The starting design is a 69-residue minibinder, and its target is a DUF7344 domain-containing protein, possibly only one domain of it. The binder opens with a short loop and continues into two helices that carry nearly all of the interface. Nothing here comes from the bench: the structures and the effects on binding are all computed predictions.

Target sequence: MSRRGVGRHTAFEETEEKMTTTPDSGPDCAEFVLAVLEWLDERDEPTDTVDQAFEVLASERRRLFLEVMQVYGESLTLPDAAEEVAVRETGASVQELSAQCVANVYISLYHDHLPRLVRAGLVEYDQERDLVSPVGLT

Starting binder sequence: SRLDDRERGALYFRRYLAARAAYRANGGIDEEQRQIMDLYLDFFLGVLERNPDVFTPEELAEFRRKAAQ

In silico complex, binder last:
């Protein structure tokens, strides 16, 4: 099954001090949720599997990381993967990326996202070699 | 496009030098820059460890000279 990117990037930040709601100019959350529920209704997936998949996909950085693993289809060092994620997040070339930007992505992948993806059985991580391998993503 | 191991090593070392320059320009007190500096040196050394023949001995000597500056 190929990953389908949920490409909606919300530009809205809601301010809690004021009751101001800004309508989303694209498909709103309710419409998207209903479409996903319809899709799920046509399947017979265990509840735990569905919950785990949504937890994994609830982060843009995790989705981009999985895309990188799918595109390359082979092991990458975590620094290399962080570079590829940073390119996708910013739209910048490798030469335009700051050291700080890429380092922040690497640290986030190492401490937060990678443990979740390993637990979900989607990647394997060789900590000694700092090497990430896709599992069943191709 | 994907960089090969040689290109990755050169990139990481260049970023190490840039972070070191920023660290020194701030009087050697910016802990975030020191962390970034150390991280990229570690990335560079990792490339060397995984790829012992990626750079020539002459190139390695040049990297050492720059690191010693």
């Amino acid at each position: 099954m190929s990953r389908r990117g949920v490409g909606r990037h919300t530009a809205f930040e809601e301010t809690e001090e004021k009751m101001t709601t800004t309508p989303d100019s694209g498909p709103d959350c309710a419409e998207f949720v209903l479409a996903v529920l319809e899709w799920l209704d046509e399947r017979d997936e265990p509840t735990d599997t569905v919950d785990q998949a949504f937890e994994v996909l609830a982060s843009e950085r995790r989705r981009l990381f999985l895309e990188v693993m799918q595109v390359y289809g082979e092991s990458l060092t975590l620094p290399d993967a962080a570079e590829e994620v940073a390119v996708r997040e910013t739209g910048a070339s490798v030469q335009e990326l700051s050291a700080q930007c890429v380092a922040n992505v690497y640290i986030s992948l190492y401490h937060d996202h990678l443990p979740r993806l390993v637990r979900a059985g989607l990647v394997e991580y060789d900590q000694e070699r700092d090497l990430v391998s896709p599992v069943g993503l191709t | 496009s994907r960089l090969d191991d040689r290109e990755r090593g050169a990139l990481y070392f260049r970023r190490y030098l840039a972070a070191r320059a920023a660290y020194r320009a701030n009087g050697g007190i910016d802990e975030e820059q020191r962390q970034i500096m150390d991280l990229y040196l570690d990335f560079f050394l990792g490339v060397l460890e995984r790829n012992p023949d990626v750079f020539t001995p002459e190139e390695l000597a040049e990297f050492r000279r720059k690191a010693a500056q």

The target offers two kinds of surface. One is acidic, with Glu74, Asp80, Glu83 and Glu84. The other is mostly apolar, with Pro79, Val94, Ala99, Ala103 and Tyr106. In the binder's loop, Arg2 packs against Tyr72 and forms a salt bridge with Glu74, while Leu3 rests on Val94. In the first helix, Arg8 pairs with Asp80 and Glu84, Leu11 covers Val94, Tyr12 hydrogen-bonds to Asp80, and Arg14 hydrogen-bonds to Gln95. Arg15 reaches Glu83, the Val94 backbone and Ala99. In the second helix, Glu32 hydrogen-bonds to Gln100, Ile36 packs on Ala99 and Gln100, and Tyr40 packs on Ala99 and hydrogen-bonds to its backbone. Leu39 lies on Ala103 and Tyr106, Phe43 on Pro79 and Tyr106, and Arg50 on Thr77. This design is the first baseline.

Round 1 is Leu3Glu + Arg50Tyr. In the baseline, binder Leu3 packs on target Val94 from the loop, and Arg50, in the second helix, packs on Thr77. Predicted effect on the binder's hold on the target: much looser. The baseline stays. The model gives no dependable placement for either new side chain. A likely contributor is the charge of Glu3, a poor substitute for an apolar side chain beside Val94, but the pair can't be separated.

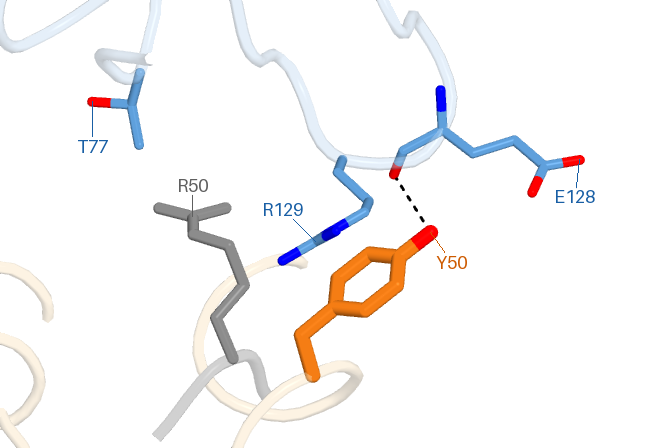
Arg50Tyr in close-up, with the old side chain in gray, the new one in orange and target residues Thr77, Glu128 and Arg129 in blue. The close-ups each come from a single predicted structure, whose polar contacts are dashed; the text counts only contacts that most of the models share.

Round 2 is Leu39Phe + Phe43Tyr, both in the second helix. Leu39 packs on target Ala103 and Tyr106, and Phe43 on Pro79 and Tyr106. The pair is likely, relative to the baseline, strongly detrimental to binding the target. The baseline stays. Neither new residue settles into a position worth reading contacts from. One plausible reason is size, since Phe39 is bulkier than the leucine it replaces; Tyr43 also brings a polar hydroxyl to an apolar spot.

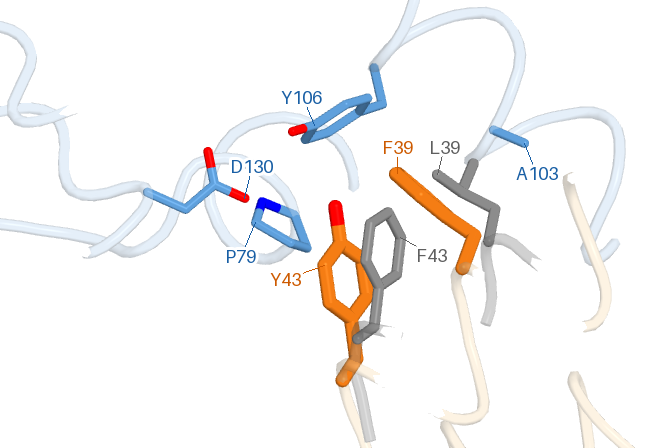
Leu39Phe and Phe43Tyr in close-up, with target residues Pro79, Ala103, Tyr106 and Asp130.

Round 3 is Ile36Leu, a single change in the second helix. Ile36 packs on target Ala99 and Gln100. It is through this swap of one aliphatic side chain for another that the binder is modified, and its predicted affinity for the target rises sharply. Ile36Leu is carried forward as the new baseline. The contacts don't explain the gain: Leu36 keeps only Gln100, and two hydrogen bonds disappear elsewhere, Arg15 to the Val94 backbone and Glu32 to Gln100.

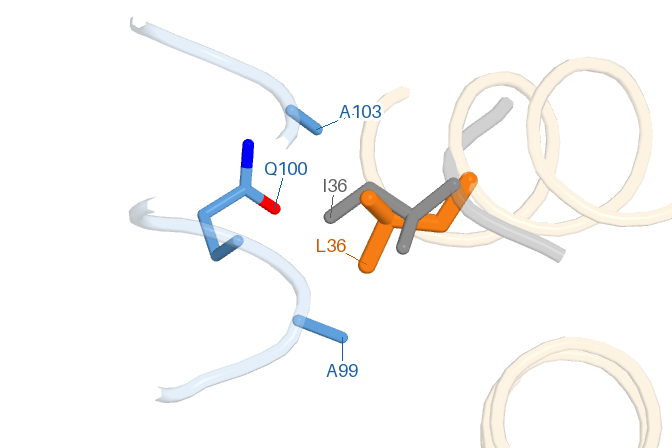
Ile36Leu in close-up, with target residues Ala99, Gln100 and Ala103.

Round 4 is Leu36Val + Tyr40Phe. Leu36 packs on target Gln100. Tyr40, one turn further along the same helix, packs on Ala99 and hydrogen-bonds to its backbone. When the two changes are modeled together, the complex with the target is predicted to be stabilized. Both are carried forward in the new baseline. Val36 now packs on Ala99, Gln100 and Ala103. Phe40 gives up the hydrogen bond but packs on Ala99 and Val102. Arg15 regains its hydrogen bond to the Val94 backbone, and Tyr12 now packs on Pro79. The wider apolar contact probably contributes, though nothing shows which change matters more.

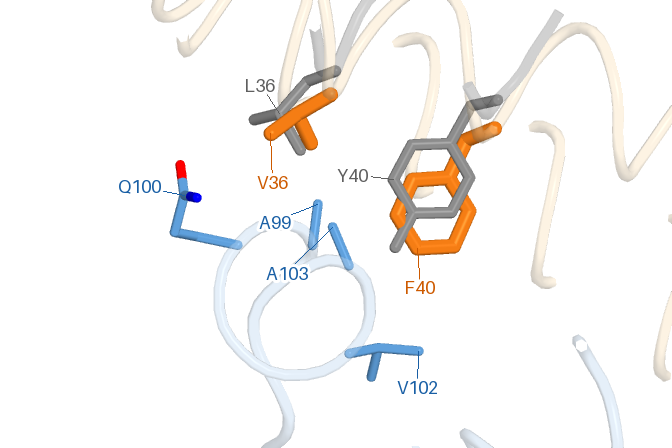
Leu36Val and Tyr40Phe in close-up, with target residues Ala99, Gln100, Val102 and Ala103.

Round 5 is Tyr12Phe, a single change in the first helix that removes only a hydroxyl. Tyr12 packs on target Pro79 and hydrogen-bonds to Asp80, both its side chain and its backbone. Engagement of the target by the Tyr12Phe variant is predicted to wane badly. The baseline stays. The model offers no trustworthy position for Phe12, so there are no new contacts to compare. The hydrogen bonds to Asp80 are an obvious loss, but they don't clearly account for so large a drop.

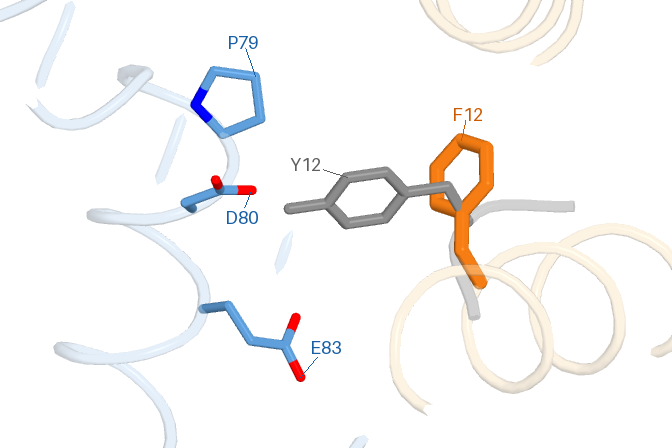
Tyr12Phe in close-up, with the variant laid onto the earlier design's pose beside target residues Pro79, Asp80 and Glu83.

Round 6 is Asp4Thr + Tyr12Phe. Asp4, in the binder's loop, has no steady contact with the target. Tyr12 has the same Pro79 and Asp80 contacts as before. Predicted effect on the binder's hold on the target: tighter. Both changes enter the new baseline. Phe12 packs on Pro79 and Glu83, Arg8 adds a salt bridge with Glu83, and Arg2 hydrogen-bonds to the Val71 backbone. Less favorably, Asp5 now sits close to Asp80, like charge near like charge, and Val36 loses Gln100. Thr4 still touches nothing steadily. Removing a negative charge from a binder that faces an acidic surface may help, but that is only an inference.

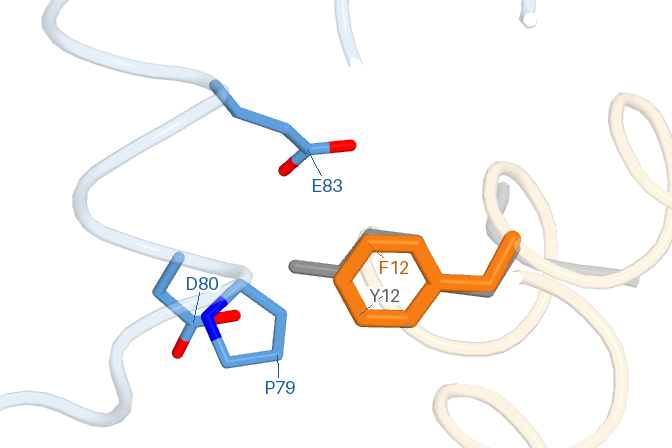
Tyr12Phe in close-up, with target residues Pro79, Asp80 and Glu83.

Round 7 is Leu39Phe + Phe40Trp. Leu39 packs on target Ala103 and Tyr106, and its neighbor Phe40 on Ala99, Val102 and Ala103. The pair is likely, relative to the baseline, strongly detrimental to binding the target. The baseline stays. Locally the contacts look richer: Phe39 adds Ile107, and Trp40 keeps its packing and hydrogen-bonds to the Ala99 backbone. At the loop, however, Arg2 loses its hydrogen bonds to the Val71 and Tyr72 backbones, and Leu3 comes off Val94. The extra bulk of two larger side chains may be what disturbs the fit there.

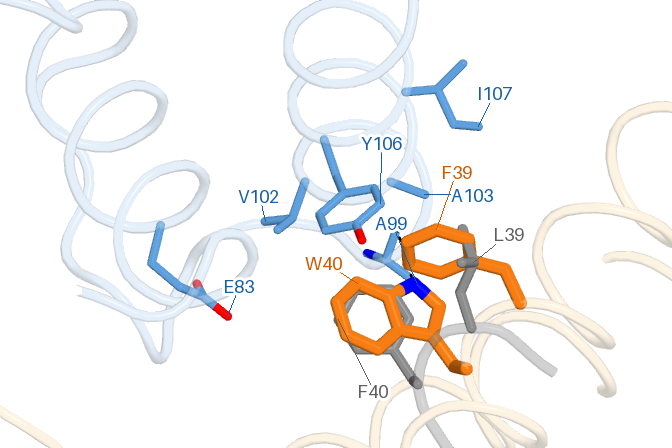
Leu39Phe and Phe40Trp in close-up, with target residues Glu83, Ala99, Val102, Ala103, Tyr106 and Ile107.

Round 8 is Phe12Trp + Arg50Asn. Phe12 packs on target Pro79 and Glu83, and Arg50 on Thr77. It is through these two changes that the binder is modified, and its predicted affinity for the target falls steeply. The baseline stays. Trp12 keeps Pro79 and hydrogen-bonds to Glu83, while Asn50 makes no steady contact. Arg2 again loses its hydrogen bonds to the Val71 and Tyr72 backbones. Asn50 is shorter than arginine, which may be why Thr77 is left uncovered; how much of the fall belongs to Trp12 is unknown.

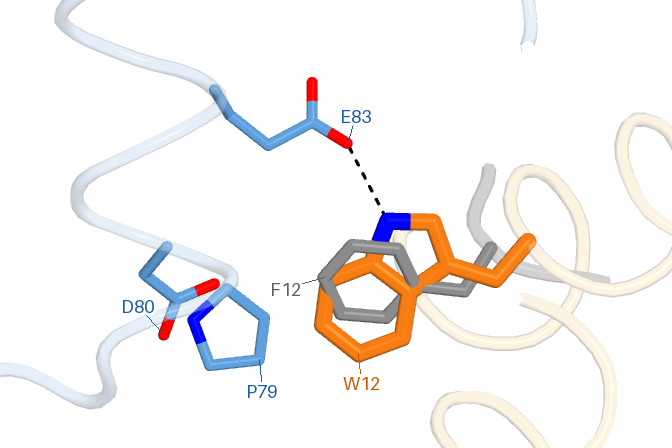
Phe12Trp in close-up, with target residues Pro79, Asp80 and Glu83.

Round 9 is Phe43Tyr + Arg50Met. Phe43 packs on target Pro79 and Tyr106, and Arg50 on Thr77, both from the second helix. When the two are modeled together, the complex with the target is predicted to be strongly destabilized. The baseline stays. Where either new side chain would sit is left unclear. The polar hydroxyl of Tyr43 may be unwelcome between Pro79 and Tyr106, but Met50 could share the blame.

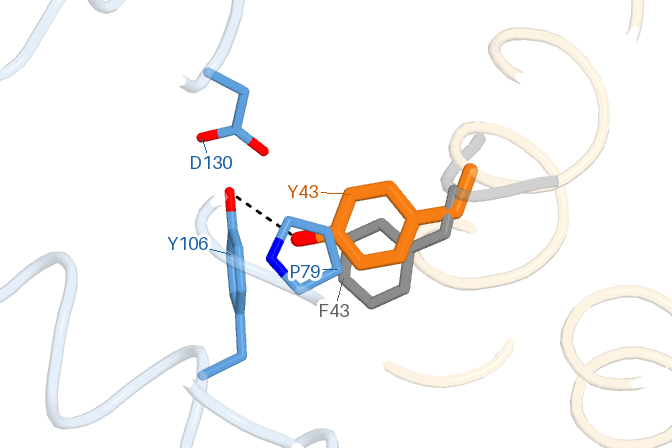
Phe43Tyr in close-up, with target residues Pro79, Tyr106 and Asp130.

Round 10 is Arg15His + Ala19Leu, both in the first helix. Arg15 does several jobs: a salt bridge with target Glu83, hydrogen bonds to the Val94 and Leu97 backbones, and packing on Ala99 and Val102. Ala19 only grazes Ala99. Engagement of the target by the double variant is predicted to wane severely. The baseline stays. No contacts can be assigned to His15 or Leu19 with any assurance. Histidine is shorter than arginine and less reliably charged, so it probably can't fill all those roles, though the larger Leu19 may also matter.

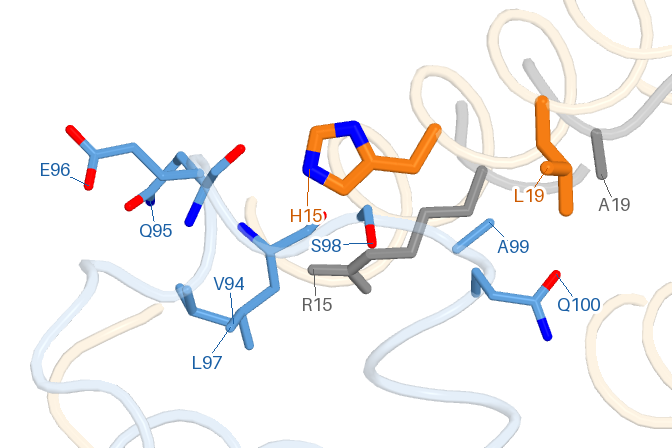
Arg15His and Ala19Leu in close-up, with the variant laid onto the earlier design's pose beside target residues Val94, Gln95, Glu96, Leu97, Ser98, Ala99 and Gln100.

Round 11 is Gln35Ala + Val36Ile. Gln35 has no steady contact with the target, and Val36 packs on Ala99 and Ala103. Predicted effect on the binder's hold on the target: neither tighter nor looser. The pair isn't adopted, and the baseline stays. Ile36 adds Gln100 to the two alanines, Gln33 gains a hydrogen bond to Gln100, and Ala35 touches nothing steadily. Valine and isoleucine are both compact and apolar, which fits the flat result.

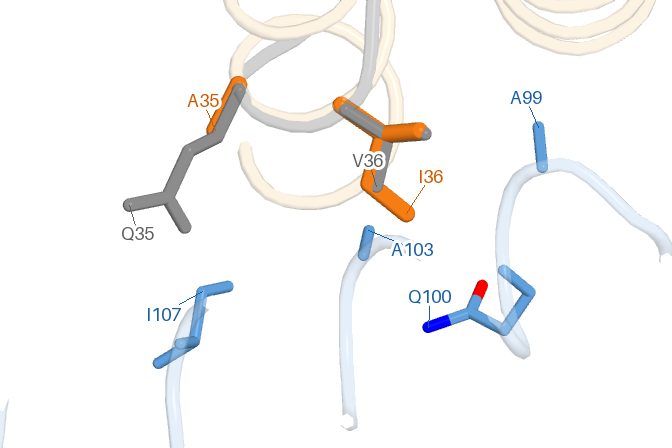
Gln35Ala and Val36Ile in close-up, with target residues Ala99, Gln100, Ala103 and Ile107.

Round 12 is Phe12Tyr + Val36Ile. Phe12 packs on target Pro79 and Glu83, and Val36 on Ala99 and Ala103. The pair is likely, relative to the baseline, detrimental to binding the target. The baseline stays. Tyr12 keeps Pro79 and hydrogen-bonds to Asp80, side chain and backbone, and Ile36 adds Gln100. Against that, Arg8 loses its salt bridge with Glu83, and Leu3 and Leu11 both lose Val94. The new hydrogen bonds apparently don't repay the lost charge pairing and apolar contact.

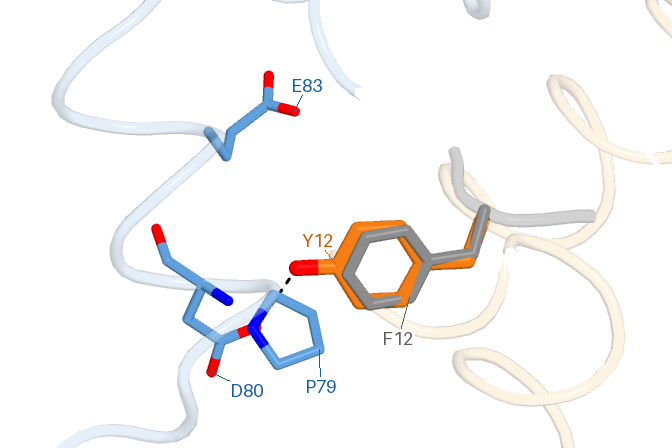
Phe12Tyr in close-up, with target residues Pro79, Asp80 and Glu83.

Round 13 is Arg8Ala + Arg50Asn. Arg8, in the first helix, packs on target Asp80, forms salt bridges with Asp80, Glu83 and Glu84, and hydrogen-bonds to Tyr72. Arg50 packs on Thr77. It is through these changes that the binder is modified, and its predicted affinity for the target drops a long way. The baseline stays. The modeled position of the new residues is too uncertain to interpret. Alanine has no charge to offer three acidic residues, which probably accounts for part of the drop.

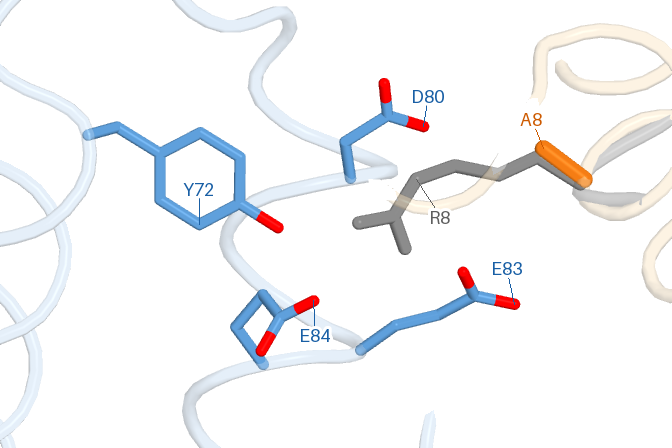
Arg8Ala in close-up, with the variant laid onto the earlier design's pose beside target residues Tyr72, Asp80, Glu83 and Glu84.

Round 14 is Arg8Ile + Arg50Ser. The old contacts are the same: Arg8 with target Tyr72, Asp80, Glu83 and Glu84, and Arg50 with Thr77. When the pair is modeled, the complex with the target is predicted to be strongly destabilized. The baseline stays. The binder adopts a different pose, in which Ile8 packs on Ile107 and Ser50 just brushes Gln100. An uncharged, apolar Ile8 can't pair with the acidic residues, which may be why the original arrangement is lost.

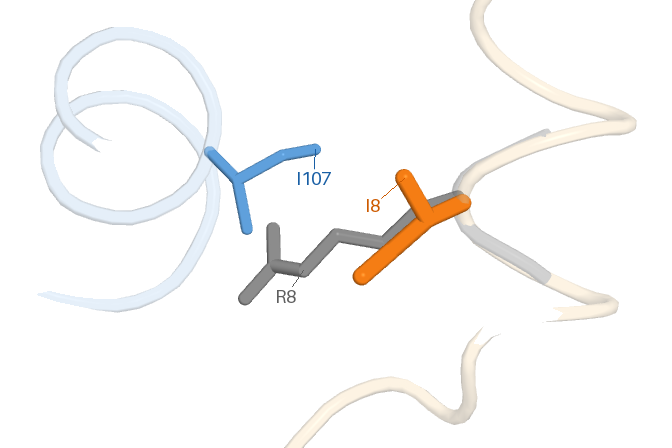
Arg8Ile in close-up, with the old binder laid onto the new pose beside target residue Ile107.

Round 15 is Phe12Asn + Phe43Met. Phe12 packs on target Pro79 and Glu83, and Phe43 on Pro79 and Tyr106. Engagement of the target by the double variant is predicted to wane drastically. The baseline stays. Asn12 makes no steady contact, and Met43 keeps Pro79 but loses Tyr106. Arg2 loses its backbone hydrogen bonds to Val71 and Tyr72, while Gln33 gains one to Gln100. Losing two aromatic rings beside Pro79 is the likeliest cause.

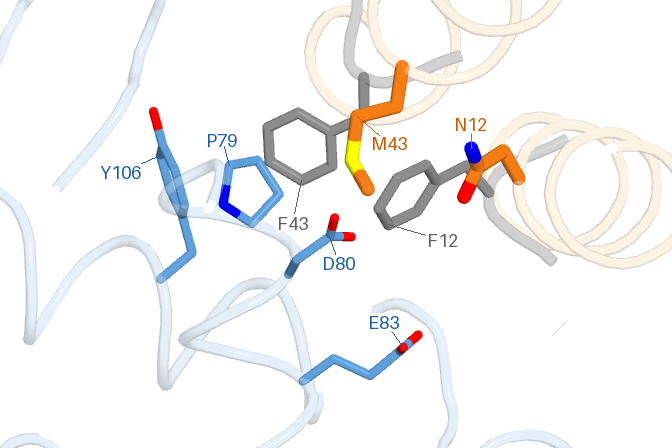
Phe12Asn and Phe43Met in close-up, with target residues Pro79, Asp80, Glu83 and Tyr106.

Round 16 is Leu3Phe + Val36Arg. Leu3 packs on target Val94 from the loop, and Val36 on Ala99 and Ala103 from the second helix. Predicted effect on the binder's hold on the target: much looser. The baseline stays. Neither replacement can be placed reliably. A long, charged arginine is a poor match for two alanines, so Val36Arg is a reasonable suspect, but Leu3Phe isn't cleared.

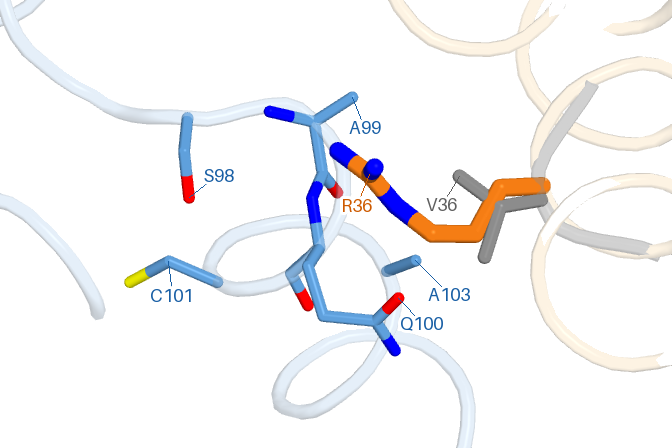
Val36Arg in close-up, with the variant laid onto the earlier design's pose beside target residues Ser98, Ala99, Gln100, Cys101 and Ala103.

Round 17 is Leu39Lys + Phe40Lys. Leu39 packs on target Ala103 and Tyr106, and Phe40 on Ala99, Val102 and Ala103. The pair is likely, relative to the baseline, severely detrimental to binding the target. The baseline stays. The model leaves both lysines without a believable set of contacts. Two positive charges in place of two apolar side chains, against a largely apolar surface, are a likely reason.

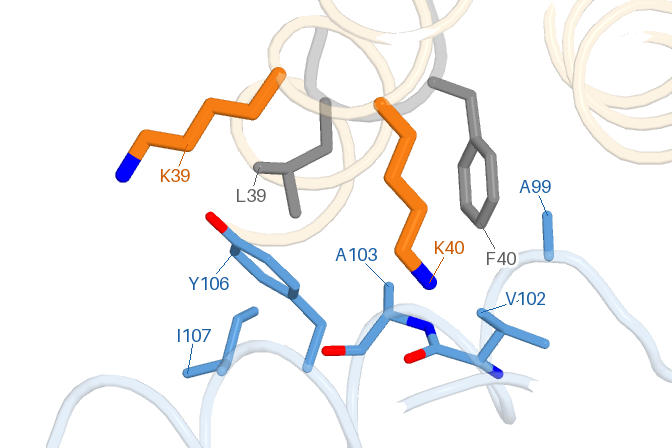
Leu39Lys and Phe40Lys in close-up, with the variant laid onto the earlier design's pose beside target residues Ala99, Val102, Ala103, Tyr106 and Ile107.

Round 18 is Arg8Phe + Gln35Met. Arg8 holds its salt bridges with target Asp80, Glu83 and Glu84 and its hydrogen bond to Tyr72, while Gln35 has no steady contact. It is through these changes that the binder is modified, and its predicted affinity for the target falls heavily. The baseline stays. No firm position emerges for Phe8 or Met35. Phenylalanine has size but no charge, so the acidic residues probably lose their partner.

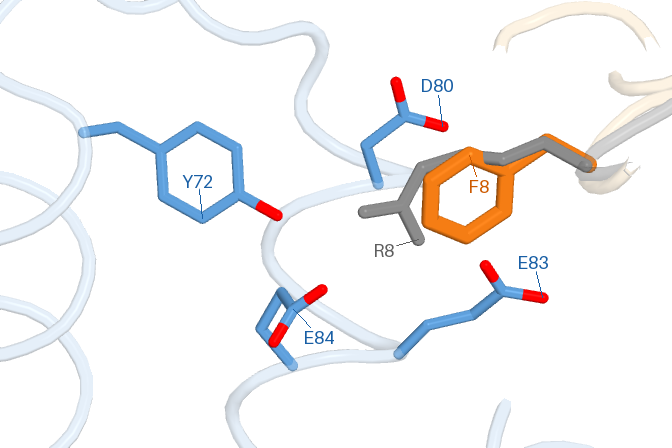
Arg8Phe in close-up, with the variant laid onto the earlier design's pose beside target residues Tyr72, Asp80, Glu83 and Glu84.

Round 19 is Phe12Tyr, now alone. Phe12 packs on target Pro79 and Glu83. When Phe12Tyr is modeled, the complex with the target is predicted to be destabilized. The baseline stays. Tyr12 keeps Pro79 and hydrogen-bonds to Asp80, and Val36 picks up Gln100. But Arg8 loses its salt bridge with Glu83, Arg2 its hydrogen bond to the Val71 backbone, and Leu11 its packing on Gln95. As in round 12, the hydroxyl's gain at Asp80 seems not to cover the loss of charge pairing at Glu83.

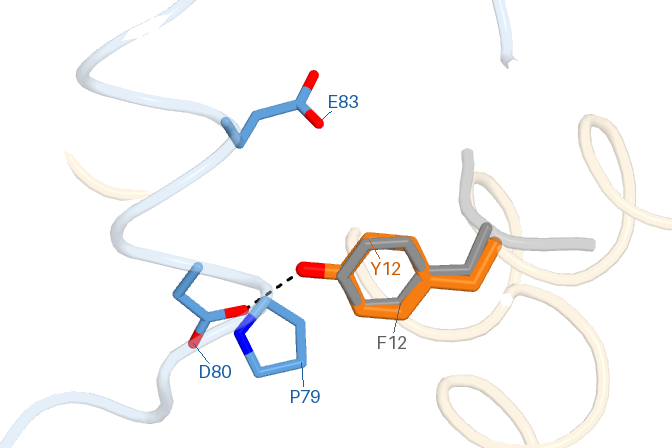
Phe12Tyr in close-up, with target residues Pro79, Asp80 and Glu83.

The best design overall is therefore the baseline set in round 6. It differs from the start by Asp4Thr, Tyr12Phe, Ile36Val and Tyr40Phe, and is predicted to bind far better than the start.

Final binder sequence: SRLTDRERGALFFRRYLAARAAYRANGGIDEEQRQVMDLFLDFFLGVLERNPDVFTPEELAEFRRKAAQ

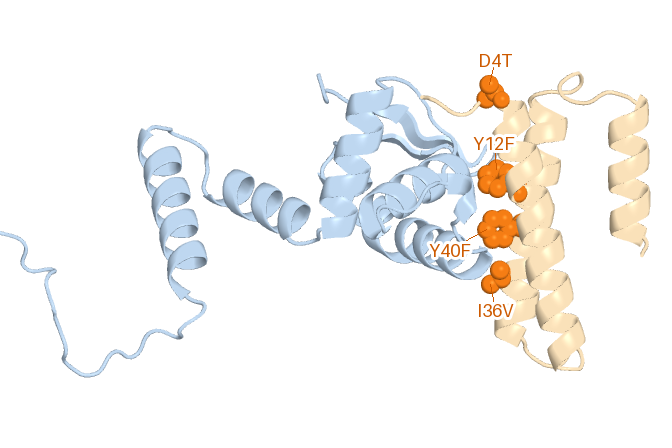
The whole final complex, with the target in pale blue, the binder in pale orange and the side chains that differ from the start shown as orange spheres.

What the predictions favor is a binder that answers the target's two surfaces differently. Toward Asp80, Glu83 and Glu84 they favor arginine at position 8: alanine, isoleucine and phenylalanine all fare far worse there, though always alongside a second change. Arg15 also appears valuable, bridging Glu83 and the Val94 region, but histidine is its only tested replacement, and that came with Ala19Leu.

Toward the apolar surface, the second helix wants side chains of the right size and no charge. Position 36 suits a compact aliphatic residue on Ala99 and Ala103; valine and isoleucine look interchangeable in the later background, and arginine is best avoided. Leucine at 39 and phenylalanine at 40 and 43 are the safest choices. Larger rings or lysines at 39 and 40, and tyrosine or methionine at 43, all appear in pairs that lose heavily. In the loop, Leu3 on Val94 is worth keeping, since glutamate and phenylalanine both belong to losing pairs.

Position 12 depends on its surroundings. Phenylalanine is predicted to be much worse than tyrosine with Asp4 present, yet better once Thr4 is in place, so the two are best treated as a unit. Asp4Thr alone is untested. Tryptophan and asparagine at 12 also lose, each in a pair.

Arg50 is the least certain. Tyrosine, asparagine, methionine and serine there all sit in losing pairs, so keeping arginine over Thr77 is prudent, but its own contribution is never isolated. The broader caution is that an added hydrogen bond or a richer local contact isn't enough if it costs the arginine salt bridges or the loop's hold elsewhere.